# Fitting a nanobody to a FeoA-like domain, swap by swap

The surface this nanobody covered was a mix of greasy side chains, exposed backbone and acidic residues. It ran from a helix bearing methionines and glutamates, through a loop with an isoleucine and a proline, into a strand, with a second loop nearby. It belonged to a bacterial ferrous iron transporter FeoA-like domain-containing protein.

Target sequence: MKRLSEIKIGKTVVIHSFEKDEIFIKLMEMGCIPGEKVKVEQIAPLGDPISISVSGYNLSLRINEAEKILVEEI

Starting nanobody: EVQLVESGGGVVQPGGSLRLSCAASGFTLSDYIMYWYRQAAGIERELIATISRSGVIIYVDSVKGRFTISRDNSENTMYLQMNSLRAEDTGLYYCARLDISEGPSHYWGQGTLVTVSS

Here is the predicted structure of the unmutated complex.
Amino acid sequence: MKRLSEIKIGKTVVIHSFEKDEIFIKLMEMGCIPGEKVKVEQIAPLGDPISISVSGYNLSLRINEAEKILVEEI
Amino acid sequence: EVQLVESGGGVVQPGGSLRLSCAASGFTLSDYIMYWYRQAAGIERELIATISRSGVIIYVDSVKGRFTISRDNSENTMYLQMNSLRAEDTGLYYCARLDISEGPSHYWGQGTLVTVSS
């Protein structure tokens, strides 16, 4: 099991869980919940932020947010 | 037309139970991420539970162990079983569906009122 921050551009993974952090409630309200697929679309030149697609739309994450999201590779 | 209709709210004593229903029409429940929210007087709606399209369920800490979300795909209905109710659970309860057509937002039902008082 990997962190979303470790996933290479173009890969699709499934959200497994979040490390304990109440800030992820807003992400869940936007469709970033366990069991949903995420694809890493772009990574900024300095490695932060990253752009993902989830539930049919794109979202930018800071790398420190992405490192707290645990994913399963497909 | 997308519609969500909540029912099952009422007045109950502390420690009591209620089962809320969210009847969906115009779409298939299991094709969408679904949510339960609540709103007490004077505060914002707050997320209490969600179920993914694959059936993964997440509860917020304040309701974990007391509330159970489920869905019956043959009836196109989502449920919230609420046990061990407390006064702070009083509020208007909404089901919601994720909508992404113009960015992430929600389709909302009208709400069903839950009052926990002696």

All structures and binding effects here were computed, so however plausible, they remain unmeasured predictions. Each mutant was built on the best design so far, called the reference, and compared with it. Numbering runs sequentially along each chain rather than following an antibody scheme.

## Threonine in place of Ile33, leucine in place of Ile58

The mutant with threonine at CDR1 position 33 and leucine at CDR2 position 58 looked like a worse binder than the start in the predictions. The binder's Ile33 had rested against the target's Gly31, Ile33 and Glu36. Threonine traded that packing for a backbone hydrogen bond to target Tyr57, while leucine kept the old contacts of position 58 and added target Ile33.

The binder's Ser52 and Ser54 gained hydrogen bonds to target Glu36, but Arg53 lost its salt bridge and backbone hydrogen bond there. That may have been a poor exchange, though neither swap could be blamed alone.

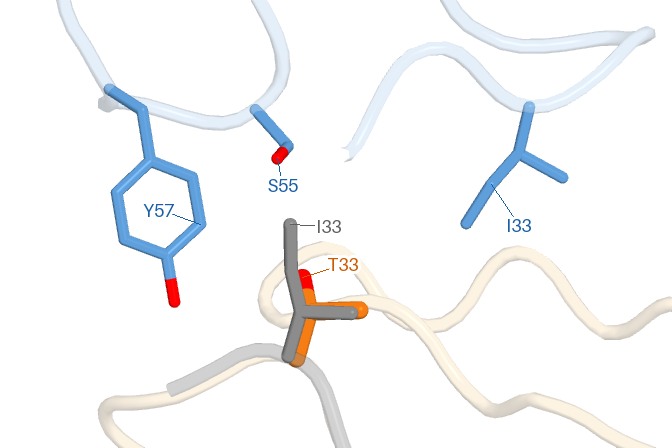
Threonine in place of Ile33 near target Ile33, Ser55 and Tyr57, with the old binder laid onto the new pose, the old side chain gray, the new one orange and target residues blue. Throughout, dashed lines are the polar contacts of just the one model drawn; the discussion ignores those that don't recur across predictions.

## Methionine in place of Ser52

With methionine at CDR2 position 52, the binder was predicted to associate far less readily than the reference. Serine had sat against the target's Ile33 and Glu36, and the mutant could not be placed reliably on the target. A long side chain probably had no room there.

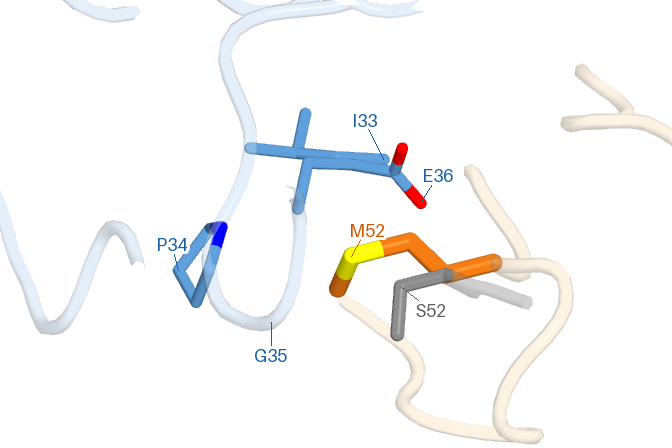
Methionine in place of Ser52, with target Ile33, Pro34, Gly35 and Glu36.

## Leucine in place of His106

Leucine at CDR3 position 106 was a probable wash for predicted binding, and histidine stayed. His106 had leaned on target Glu29 and hydrogen-bonded to its backbone, whereas leucine only grazed it. That bond apparently contributed little on balance.

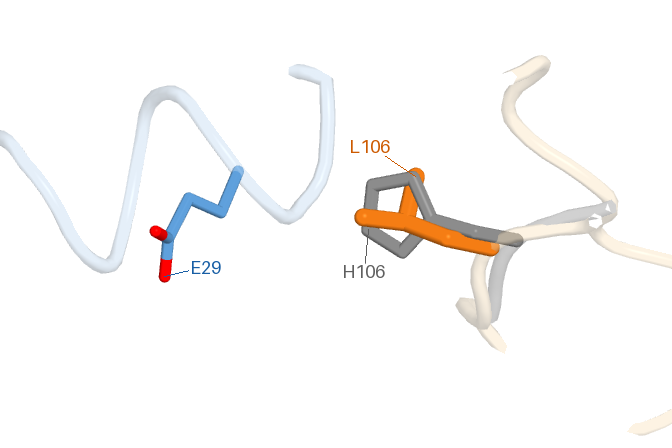
Leucine in place of His106, beside target Glu29.

## Threonine in place of Ile100

Threonine at CDR3 position 100 rendered the modelled binder more potent at binding the target. Isoleucine had lain against the target's Ser55 and Gly56. Threonine touched Ser55 and Tyr57 and made a hydrogen bond to the Ser55 backbone. It is branched like isoleucine but carries a hydroxyl, which likely suited the exposed backbone of this loop. This mutant became the reference.

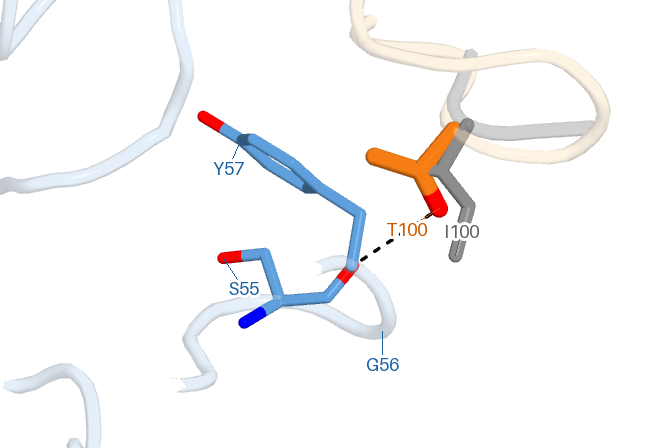
Threonine in place of Ile100, with target Ser55, Gly56 and Tyr57.

## Tyrosine in place of Thr50

I'd call tyrosine at CDR2 position 50 a heavy loser for predicted binding. Threonine had touched target Ile33, and the ring reached Met28 and Pro34 as well. However, the binder's Tyr35 lost contact with target Met28, and its Leu47 came away from target Ile25 and Glu29. The added bulk seemed to wedge its neighbours off the helix.

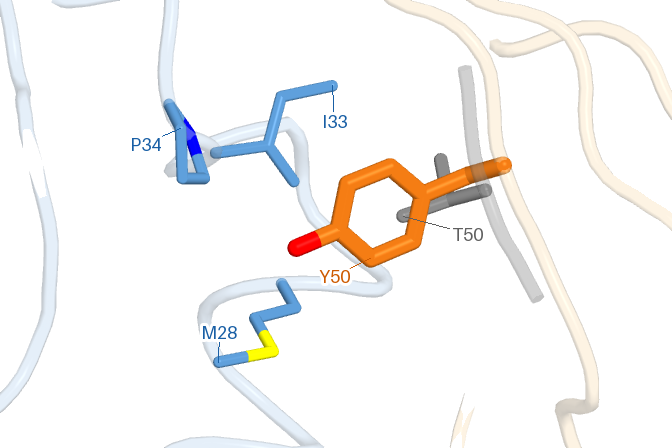
Tyrosine in place of Thr50, with target Met28, Ile33 and Pro34.

## Valine in place of Ser54, aspartate in place of Leu98

Once valine entered CDR2 at position 54 and aspartate entered CDR3 at 98, the computed interaction weakened sharply. Ser54 had hydrogen-bonded to the backbone of target Gly35, and Leu98 had nestled against target Met30. No trustworthy bound arrangement emerged for the mutant. Valine lacks a hydroxyl and aspartate is a poor partner for methionine, so either swap could have done the damage.

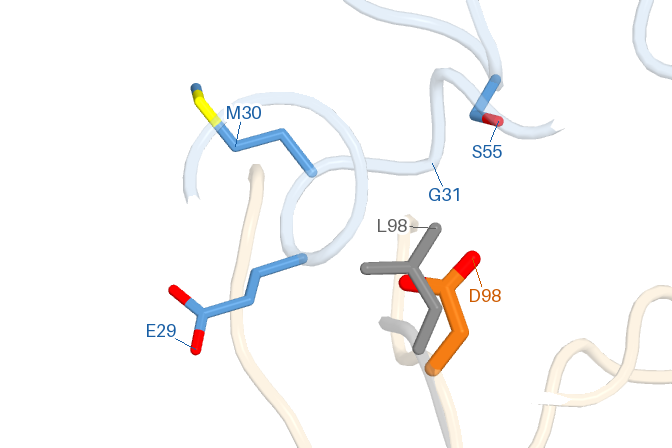
Aspartate in place of Leu98, with target Glu29, Met30, Gly31 and Ser55.

## Threonine in place of Ser54, leucine in place of Thr100

The mutant with threonine at 54 and leucine at 100 looked, as modelled, like a far worse binder than the reference. Thr54 merely brushed target Gly35, and Leu100 kept contact with target Tyr57 but not Ser55. Both positions thus gave up hydrogen bonds to target backbone, a plausible cause that could not be apportioned between them. The binder's Ser52, Val56 and His106 also lost packing.

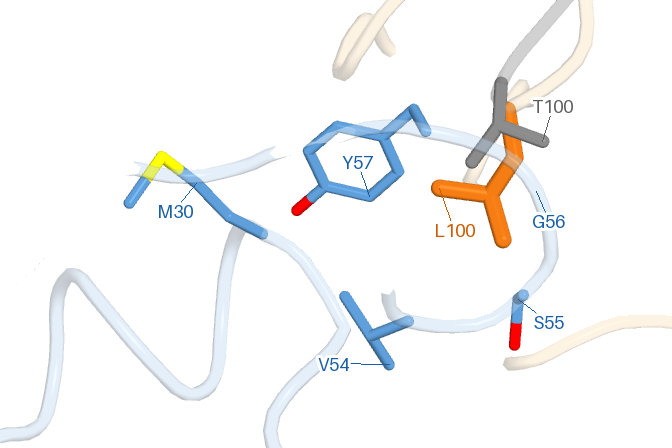
Leucine in place of Thr100, with target Met30, Val54, Ser55, Gly56 and Tyr57.

## Proline in place of Ile57, asparagine in place of Glu102

With proline at CDR2 position 57 and asparagine at CDR3 position 102, the binder was expected to associate more readily than the reference. Neither position held a steady contact before or after. Nearby, the binder's Ser52 gained target Gly35, and its Ile58 shifted from target Met28 to Ile33.

These contacts did not clearly explain the gain. Proline may have stiffened CDR2, or removing a negative charge may have helped against an acidic patch. Both swaps were carried forward.

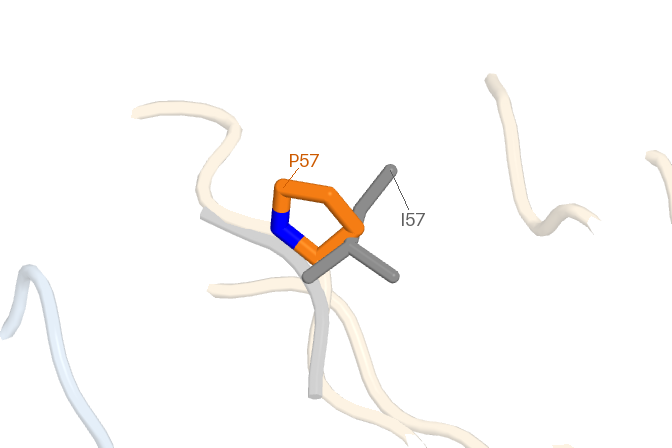
Proline in place of Ile57, with no target residue near enough to draw.

## Lysine in place of Tyr35

Lysine at CDR1 position 35 was a probable impairment to computed binding. Tyrosine had hydrogen-bonded to the backbone of target Met28, Glu29 and Gly31 while pressing against Met28 and Glu29. Lysine kept the bonds to Met28 and Glu29 but lost the rest.

Although the binder's Ile58 and Val60 picked up target Met28, Leu98 and Pro104 left target Met30, and His106 lost its hydrogen bond. The rigid ring may have helped seat CDR3 in a way a flexible chain could not.

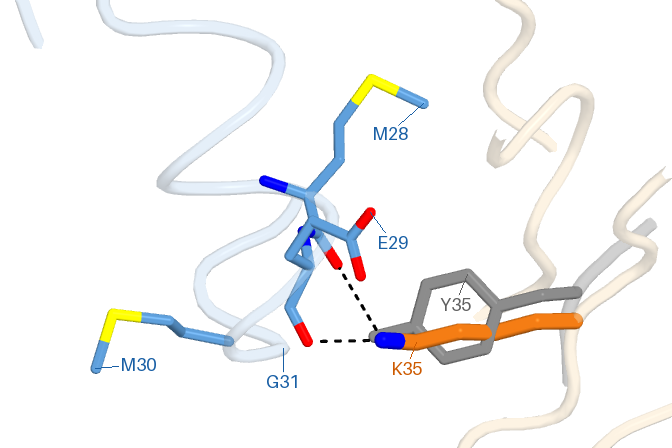
Lysine in place of Tyr35, with target Met28, Glu29, Met30 and Gly31.

## Proline in place of Ile33, threonine in place of Ser52

Proline at 33 and threonine at 52 rendered the binder far less potent in predicted binding. Both still touched the target's Ile33, and proline reached its Ser55, but position 33 lost target Gly31 and Glu36, and position 52 lost Gly35 and Glu36. The binder's Ser54 and Val56 also let go of the target's Pro34–Gly35 stretch. Threonine's extra methyl may have lifted CDR2, though proline could have shared the blame.

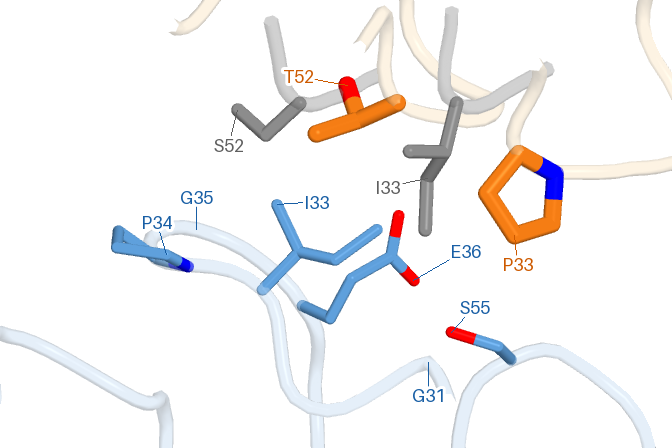
Proline in place of Ile33 and threonine in place of Ser52, with target Gly31, Ile33 through Glu36, and Ser55.

## Threonine in place of Ile58

I'd call threonine at 58 a winner for predicted binding. Isoleucine had touched target Ile33 and Pro34, while threonine kept only Pro34, so the contacts offered no obvious reason. Perhaps a smaller, more polar residue sat more comfortably beside this loop. The mutant became the new reference.

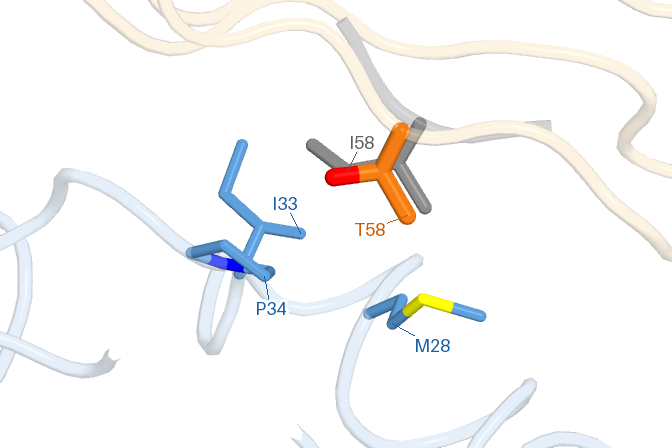
Threonine in place of Ile58, with target Met28, Ile33 and Pro34.

## Asparagine in place of Ser52

Once asparagine was introduced at 52, the modelled interaction weakened greatly. It held on to target Ile33 but lost Gly35 and Glu36. The binder's Arg53 lost its backbone hydrogen bond and packing with Glu36, and Ser54 its bond to Gly35. Even a modestly larger polar residue seemed to push CDR2 off the strand.

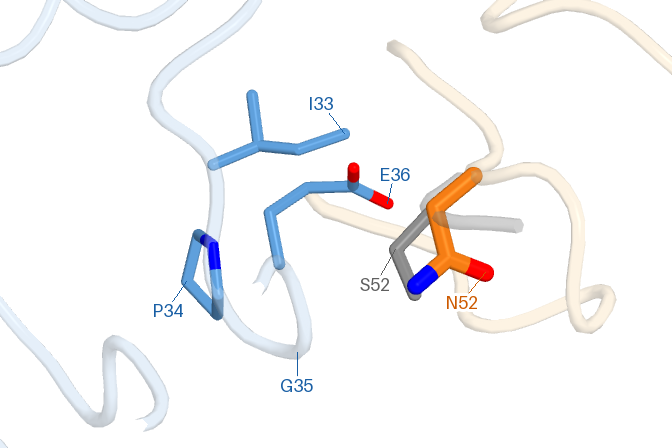
Asparagine in place of Ser52, with target Ile33, Pro34, Gly35 and Glu36.

## Alanine in place of Thr58

The mutant with alanine at 58 looked neither better nor worse than the reference in predicted binding. Alanine still met target Pro34, and the binder's Leu47 gained contact with target Ile25. Threonine stayed, but its hydroxyl appeared dispensable.

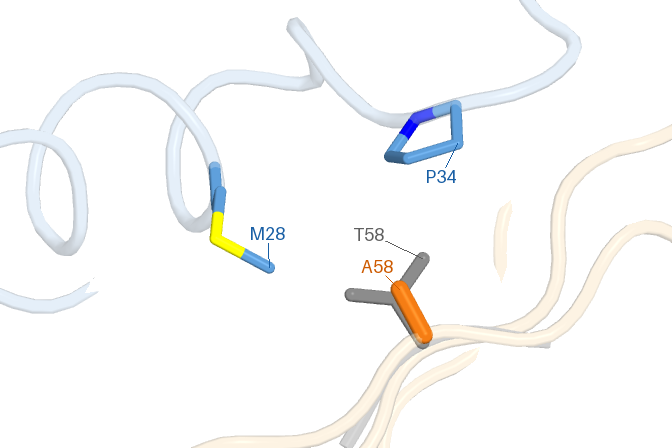
Alanine in place of Thr58, with target Met28 and Pro34.

## Alanine in place of Tyr35

With alanine at 35, the binder was computed to associate much less readily than the reference. All of tyrosine's bonds and packing vanished. The binder's Thr50 and Leu98 lost target Ile33 and Met30, respectively, and His106 lost its hydrogen bond. New helix contacts from Thr58 and Val60 did not compensate. Lysine had probably cost less because it could still reach the target backbone.

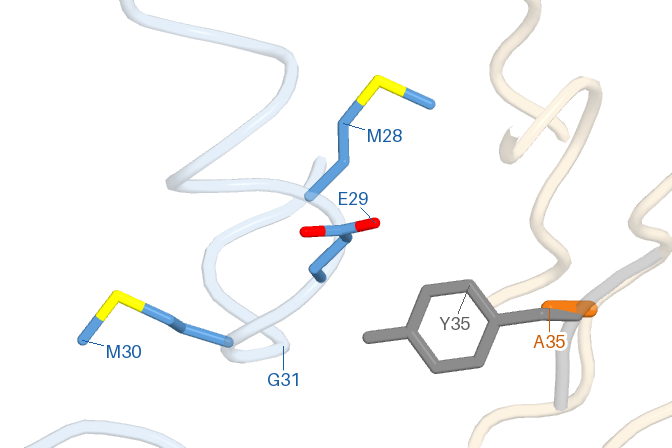
Alanine in place of Tyr35, with target Met28, Glu29, Met30 and Gly31.

## Serine in place of Thr58

Serine at 58 came out as a likely wash for modelled binding, leaving the reference unchanged. Where threonine had rested on target Pro34, serine only skimmed Pro34 and Met28. Close packing here seemed to matter little.

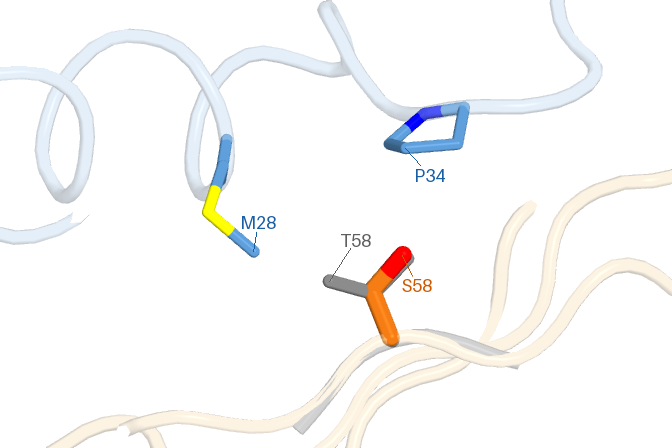
Serine in place of Thr58, with target Met28 and Pro34.

## Phenylalanine in place of Ser52

Phenylalanine at 52 was predicted to render the binder far less potent at binding the target. Serine's fit against target Ile33, Gly35 and Glu36 gave way to a complex too uncertain to interpret. As with methionine and asparagine, crowding was the likeliest cause.

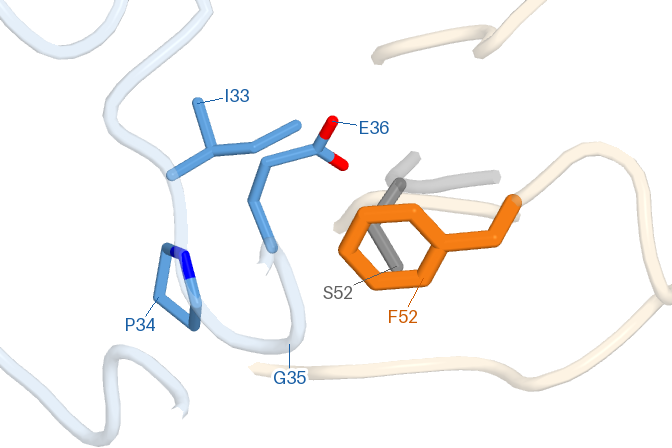
Phenylalanine in place of Ser52, with target Ile33, Pro34, Gly35 and Glu36.

## The resulting design

The best design carried proline in place of Ile57, threonine in place of Ile58, threonine in place of Ile100 and asparagine in place of Glu102. It was predicted to bind far better than the start, with a confidently modelled interface.

Final sequence: EVQLVESGGGVVQPGGSLRLSCAASGFTLSDYIMYWYRQAAGIERELIATISRSGVPTYVDSVKGRFTISRDNSENTMYLQMNSLRAEDTGLYYCARLDTSNGPSHYWGQGTLVTVSS

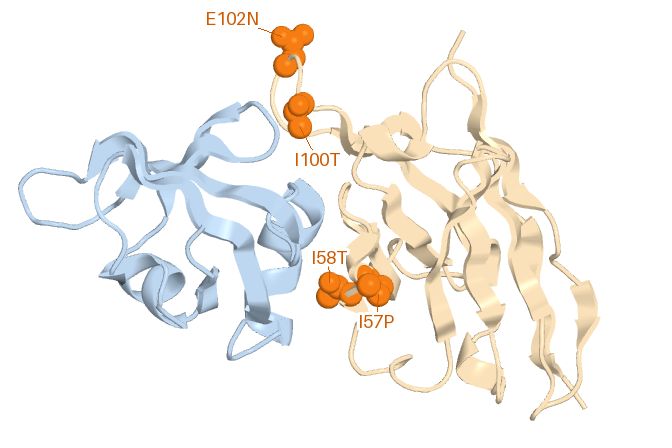
The whole final complex, with the target pale blue, the binder pale orange and the side chains that differ from the start as orange spheres.

## What this target wants from a binder

The predictions favored a close fit with hydrogen bonds to the target's exposed backbone. On the binder, that meant tyrosine at 35 against the end of the target helix, a tiny serine at 52 beside target Ile33 through Glu36, and threonine at 100 reaching target Ser55. Position 58 favored a small residue, with threonine, alanine and serine about equal. Pro57 and Asn102 helped as a pair without steady contacts of their own.

The binder's hydrophobic Ile33 and Leu98 and hydrogen-bonding Ser54 also looked worth keeping, though they were changed only in double swaps. Its Tyr37 bonded to target Glu29, and its Arg53 and Lys64 formed salt bridges with target Glu36 and Asp21, respectively, but these positions were never varied.

Above all, the predictions argued against enlarging Ser52, putting a bulky ring at 50 or stripping the ring from 35. Extra contacts at one position were of little use when its neighbours lost their hold on the target.